Student: The surface the binder covers spans two helices, a strand and nearby loops of yeast large ribosomal subunit protein eL31A.

The target is: AGLKDVVTREYTINLHKRLHGVSFKKRAPRAVKEIKKFAKLHMGTDDVRLAPELNQAIWKRGVKGVEYRLRLRISRKRNEEEDAKNPLFSYVEPVLVASAKGLQTVVVEEDA

The starting 76-residue minibinder is: GIEEIINMPEDMINAMDQIPLEEIIIMYDDFMSKARQAYEETDSPEAKEEIEEMMEFVEGLLEIEEEDAAEEAANQ

The two are predicted to dock like this:
């Protein structure tokens, strides 16, 4: 088996506490930063990229409310760019579920 | 139109922790200029609302980056 550089896991992020005290205008932008911070913590990469679907789910509803719990699929991948500063990056996607309450972290995929 | 700017907030989100704040401000200024133009060019109330929401989100993103950078400097 090779190195475990590439892995995909599903997580539930709880934004309730992370957005506590944040003004309505800034909740969606803060949620984006908190999701990136969460991914950096769990995957160990400085380079975190959010899927368009996730970005839209967060900010298109910003003035109308940000979801308190989100199910995320976070994939750590090798950076194929020439002259890449970071050898690995993390890619975060939304997982469409009726409720993320009670869901636990699972490993979806490891290096194939 | 809105198609010219719809991906710019995503580009900012993905780049913002990889580049210095001054470059983020440049991206912000570019987006806002294009967004204002798109706002004036569209006749659709729905499109205008979407552009306003994008502008509000991006403004908030920059404000948070500036606040976080200032807080980090003060706590160091």
């Amino acid at each position: 088996a090779g190195l475990k550089d590439v892995v995909t896991r599903e997580y539930t992020i709880n934004l309730h506490k992370r957005l506590h005290g944040v003004s309505f205008k800034k909740r969606a932008p803060r949620a984006v930063k908190e999701i990136k911070k969460f991914a950096k913590l769990h995957m160990g990469t400085d380079d975190v990229r959010l899927a368009p679907e996730l970005n839209q789910a967060i900010w298109k509803r910003g003035v109308k409310g940000v979801e308190y719990r989100l199910r995320l699929r976070i994939s750590r991948k090798r950076n194929e760019e020439e002259d890449a500063k970071n050898p690995l990056f993390s890619y975060v996607e939304p997982v469409l579920v009726a409720s993320a309450k009670g869901l636990q972290t699972v490993v979806v995929e490891e290096d194939a | 139109g809105i198609e010219e700017i719809i991906n710019m907030p995503e580009d900012m989100i993905n780049a913002m922790d990889q580049i210095p704040l001054e470059e983020i401000i440049i991206m912000y200024d570019d987006f806002m200029s294009k967004a204002r133009q798109a706002y004036e060019e569209t006749d659709s109330p729905e499109a205008k609302e979407e552009i306003e929401e994008m502008m509000e989100f991006v403004e908030g993103l920059l404000e948070i980056e500036e606040e976080d950078a200032a807080e980090e400097a003060a706590n160091q």

Tutor: Every structure and binding effect here comes from computed models of the complex, not from measurement. The starting design has no reliable placement, so its contacts are unknown.

Student: Are the binder swaps E10Y, E50Q and I64S expected to increase affinity?

Tutor: No real change is expected. Placement remains uncertain, and the start stays the incumbent, our best design so far.

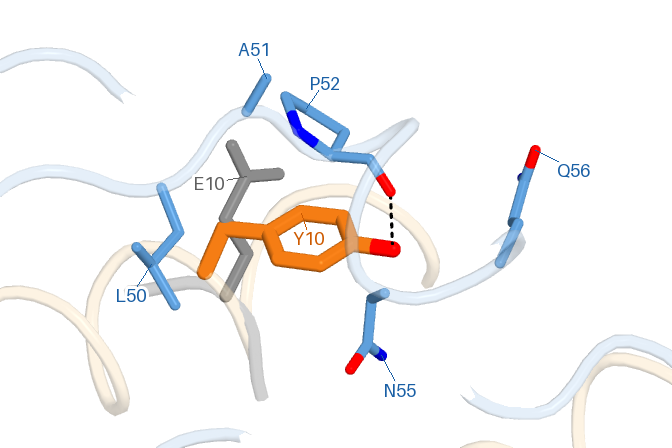
E10Y near target P52 and N55, with old side chain gray, new orange and target residues blue. Here and below, any dashes link polar atoms that lie close in one sampled model; the description keeps to bonds found in a majority of the models.

Student: Where does the D17W, E59Q, E67D mutant land relative to the incumbent?

Tutor: Below it in the predictions, with no dependable contacts to explain why.

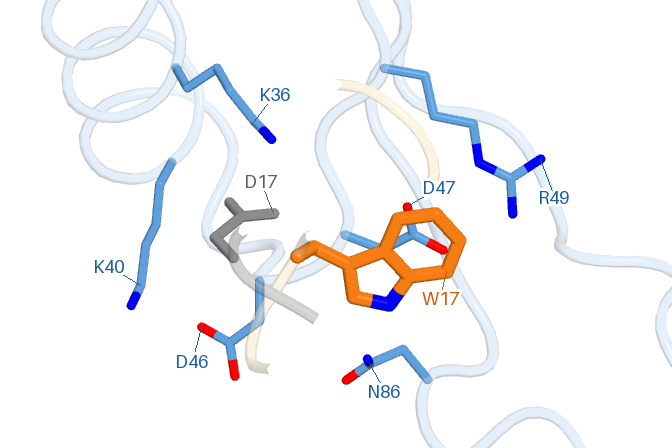
D17W near target K36, K40 and R49.

Student: Imagine only I13L, Q18D and I64D differ. How does affinity compare?

Tutor: It is predicted to be lower, and the docking is still unresolved.

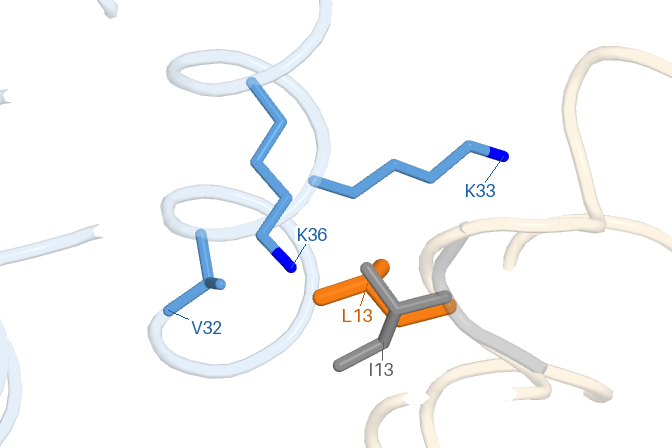
I13L near target V32, K33 and K36, with the old binder overlaid on the new pose.

Student: Is M54E, in helix 3, likely to reinforce the interaction?

Tutor: No, it is predicted to undermine it. Charge may suit this nonpolar position poorly, but no trustworthy pose shows that.

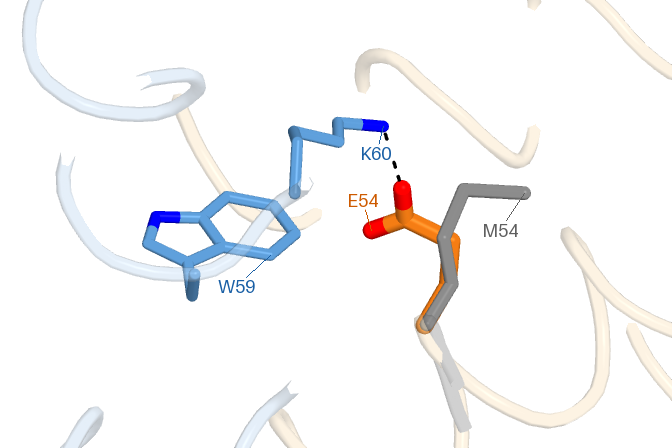
M54E near target W59 and K60.

Student: How would binding shift with E10W, F57M and I64D?

Tutor: It is expected to weaken, again without a settled placement to interpret.

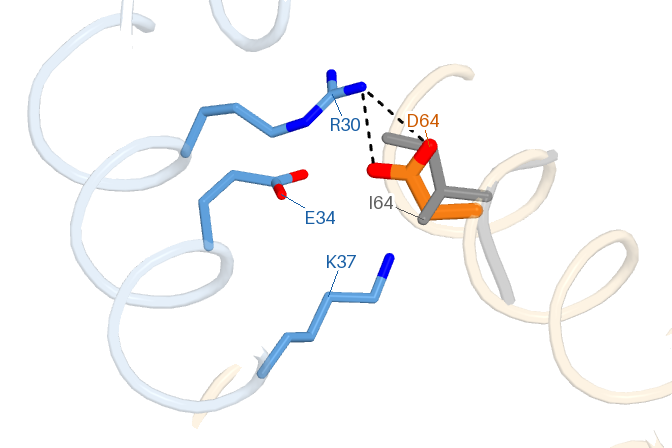
I64D near target R30, E34 and K37, with the old binder overlaid on the new pose.

Student: With E10T and I13V in helix 1 and I64V in helix 3, does the binder hold on as well?

Tutor: Yes, and far better in the models, making this the incumbent. T10 touches target P52 and hydrogen-bonds to N55. V13 nestles against target V32 and L50, with a backbone hydrogen bond to K36, while V64 meets target K26 and K33. Smaller side chains may let both helices settle, though no single swap can take credit.

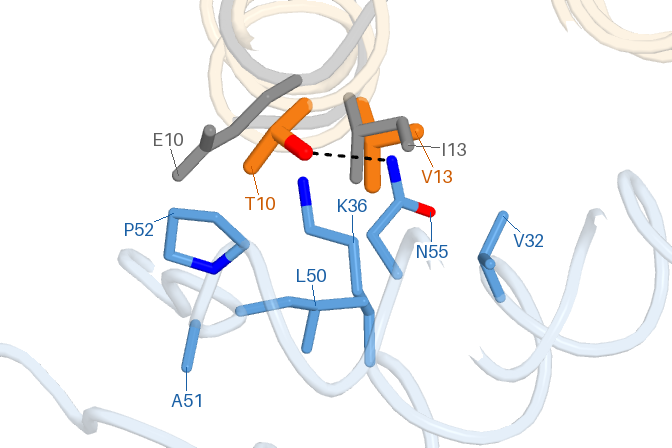
I13V and E10T near target V32, L50, P52 and N55.

Student: Binder M54 rests on target W59. Is M54I expected to increase affinity?

Tutor: No, a decrease is expected. I54 still meets W59, but binder M16 and E50 lose their packing against target K33 and K60, respectively. Flexible methionine may fit better than a branched chain.

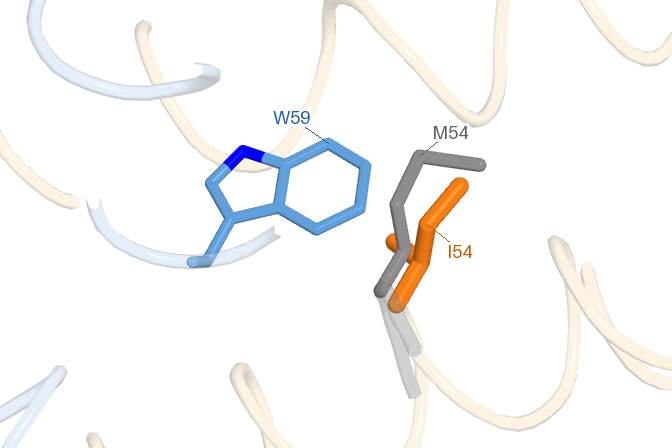
M54I beside target W59.

Student: Binder N7 grazes target P52 and Q56; F57 contacts target A28, P29, V32, N55 and W59; E65 pairs with target K33. Where does N7H, F57I, E65D land?

Tutor: Below the incumbent, by prediction. H7 makes no lasting contact, D65 keeps the salt bridge, and I57 retains only target W59. Isoleucine probably cannot fill the ring's space, though that swap is not isolated.

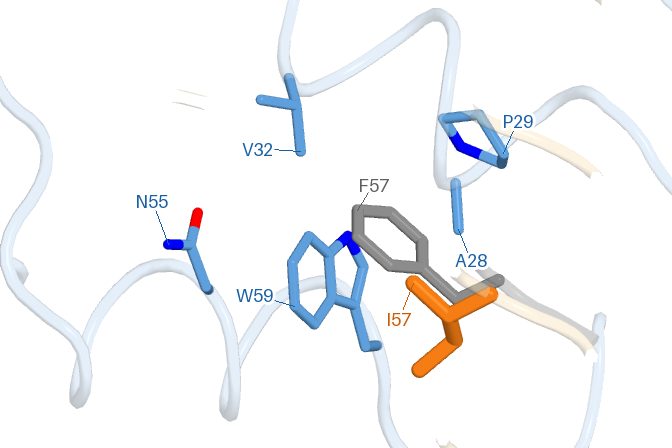
F57I among target A28, P29, V32, N55 and W59.

Student: Binder I6 brushes target Q56 and W59; N14 touches target R49 and hydrogen-bonds with K36 and L50; loop residue D17 salt-bridges target K36 and K40. How would affinity compare with I6D, N14Y and D17R?

Tutor: Predicted affinity is far lower, and reliable docking disappears. Arginine may repel those lysines, and tyrosine may disrupt the hydrogen bonds.

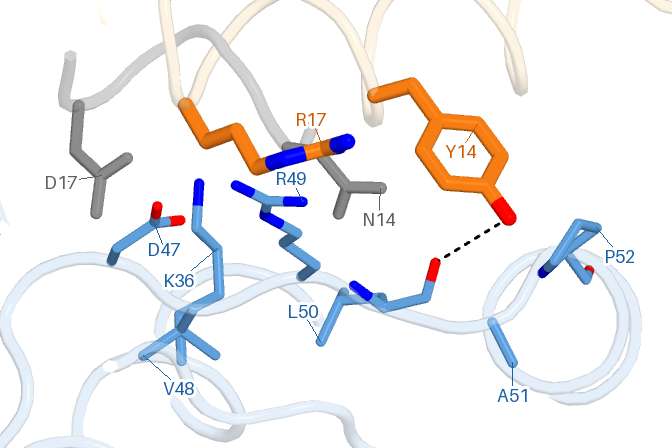
N14Y and D17R near target K36, R49 and L50.

Student: Binder T10 meets target P52 and N55, F57 the patch around target V32, and V64 target K26 and K33. Are T10L, F57Y and V64W likely to reinforce binding?

Tutor: No, the models suggest they undermine it. Y57 gains a hydrogen bond to target N55 and W64 spreads its contacts, but L10 lacks threonine's hydrogen bond and binder V13 leaves target L50. Added bulk may unseat helix 1.

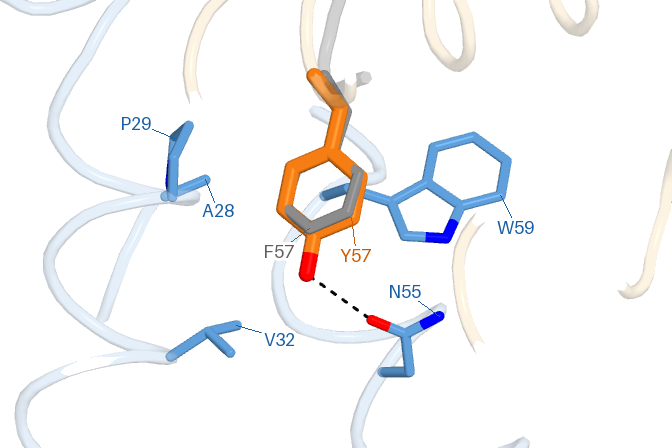
F57Y near target V32, N55 and W59.

Student: Binder I6 skims target Q56 and W59, E49 has no stable partner, and E53 grazes target W59 and K60. How would binding shift with I6K, E49K and E53L?

Tutor: It is predicted to strengthen slightly, and all three carry forward. L53 sits against target W59 and K60, while K6 only brushes target Q56 and K49 stays unengaged. Leucine plausibly suits the tryptophan ring and lysine's hydrocarbon stem, though the charge changes could also matter.

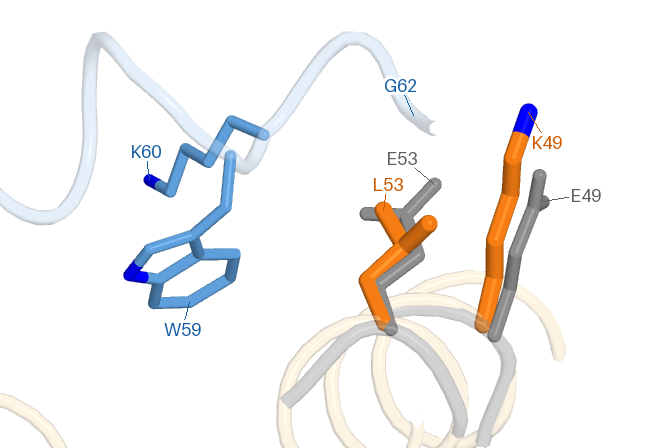
E53L and E49K near target W59, K60 and G62.

Student: Binder E50 lies against target W59. Does the E50M mutant hold on as well?

Tutor: Yes, slightly better by prediction, so it becomes the incumbent. M50 keeps that contact, and binder E56 gains one with target V63. A nonpolar chain probably suits the ring better than a carboxylate.

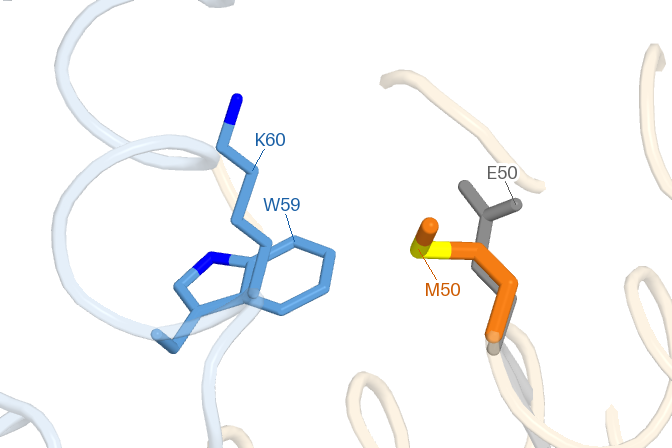
E50M near target W59 and K60.

Student: Binder D68 salt-bridges target R30 and K33. Is D68E expected to increase affinity?

Tutor: No, a decrease is expected. E68 keeps both bridges and adds packing against K33, so the contacts do not explain the loss.

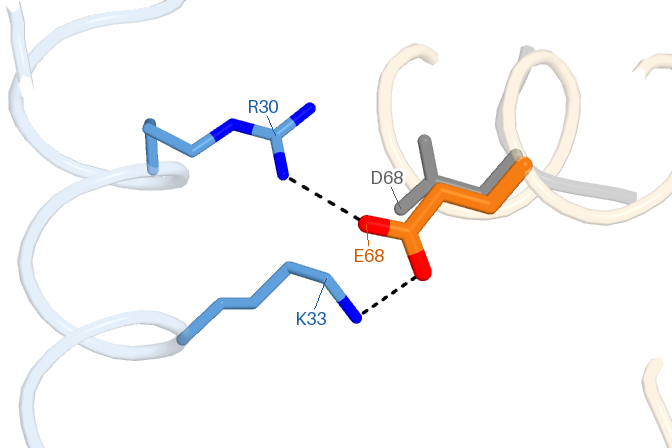
D68E beside target R30 and K33.

Student: Binder T10 contacts target P52 and N55, L53 target W59 and K60, and V64 now target K26 and P29. Where does T10Q, L53V, V64W land?

Tutor: Below the incumbent, as modelled. Q10 hydrogen-bonds to target L50's backbone, V53 adds target G62, and W64 adds target V22, R30 and K33. Yet binder N14 loses its hydrogen bond to target K36, and M50 leaves target W59. Local gains may come at the cost of overall fit.

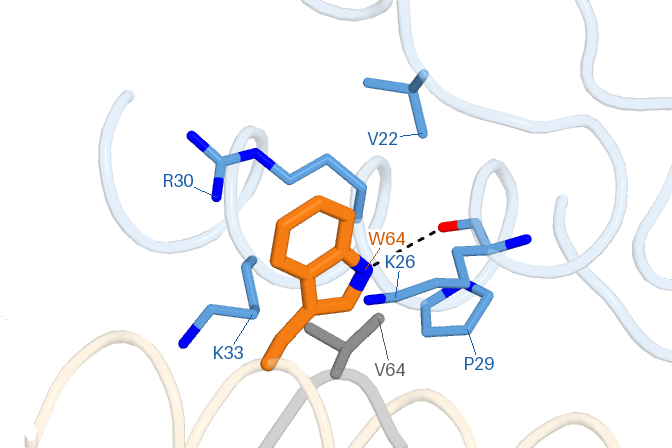
V64W near target V22, K26, P29, R30 and K33.

Student: Binder T10 hydrogen-bonds to target N55, V13 touches target V32 and L50, and F57 reaches from target A28 to W59. How would affinity compare with T10Y, V13L and F57M?

Tutor: It is computed to be far lower. The binder shifts: Y10 and L13 reach target W59, M57 touches only target W59 and V63, and N14 loses its former partners. Larger helix 1 residues and the missing ring may together displace it.

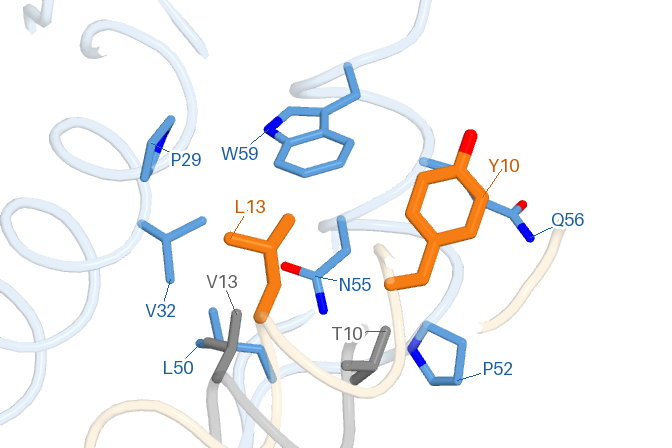
V13L and T10Y near target V32, N55 and W59.

Student: Binder L53 leans on target W59 and K60, L61 on target P29, and D68 pairs with target R30 and K33. Are L53E, L61M and D68E likely to reinforce binding?

Tutor: No, they are predicted to undermine it greatly. E68 keeps both bridges, but E53 loses target K60 and M61 only skims target P29. Poorer nonpolar packing may compound the cost of D68E.

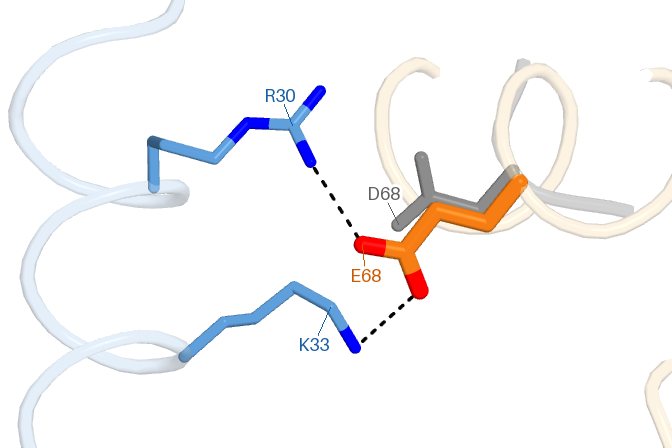
D68E with target R30 and K33.

Student: Binder M54 touches target W59, G60 grazes target K25 and P29, and D68 bridges target R30 and K33. How would binding shift with M54L, G60D and D68E?

Tutor: It is expected to weaken sharply. L54 keeps target W59 and D60 meets target K25, but E68 loses target R30 and F57 loses target P29. Replacing glycine may push helix 3 away.

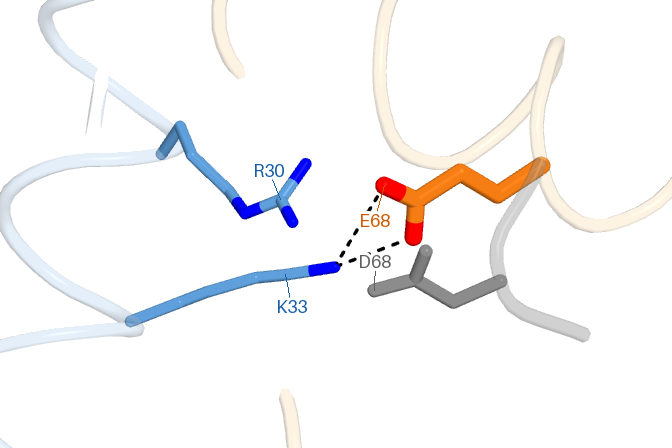
D68E near target R30 and K33.

Student: Which design is best overall?

Tutor: The one carrying I6K, E10T, I13V, E49K, E50M, E53L and I64V. It has a confidently modelled interface and is predicted to bind far better than the start.

Its sequence is: GIEEIKNMPTDMVNAMDQIPLEEIIIMYDDFMSKARQAYEETDSPEAKKMIELMMEFVEGLLEVEEEDAAEEAANQ

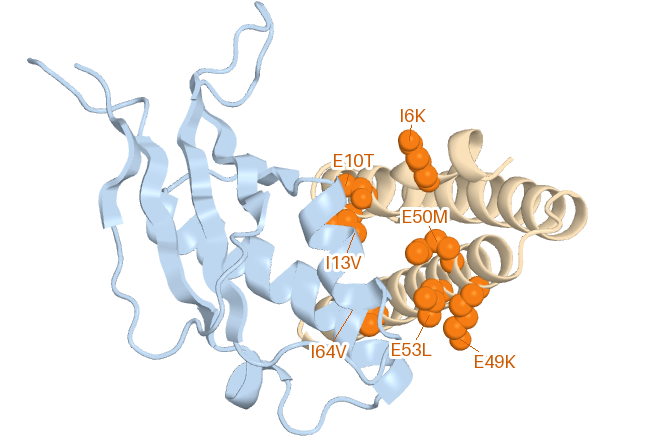
The final complex, target pale blue and binder pale orange, with side chains changed from the start as orange spheres.

Student: What does this target want from a binder?

Tutor: The predictions favor compact T10, V13 and V64, with N14 hydrogen-bonding to the target's strand. They favor F57's ring among target A28, P29, V32 and W59, nonpolar M50, L53 and M54 around that tryptophan, and L61 against target P29. Acidic binder residues complement the target's basic ones: D17 with K36 and K40, E65 with K33, E67 with K26, and D68 with R30 and K33.

They disfavor isoleucine or glutamate at binder position 54 and glutamate at 68. Less certainly, since these swaps come in groups, they disfavor bulk at 10, 13, 14, 60 and 64, positive charge at 17, and removing the ring at 57.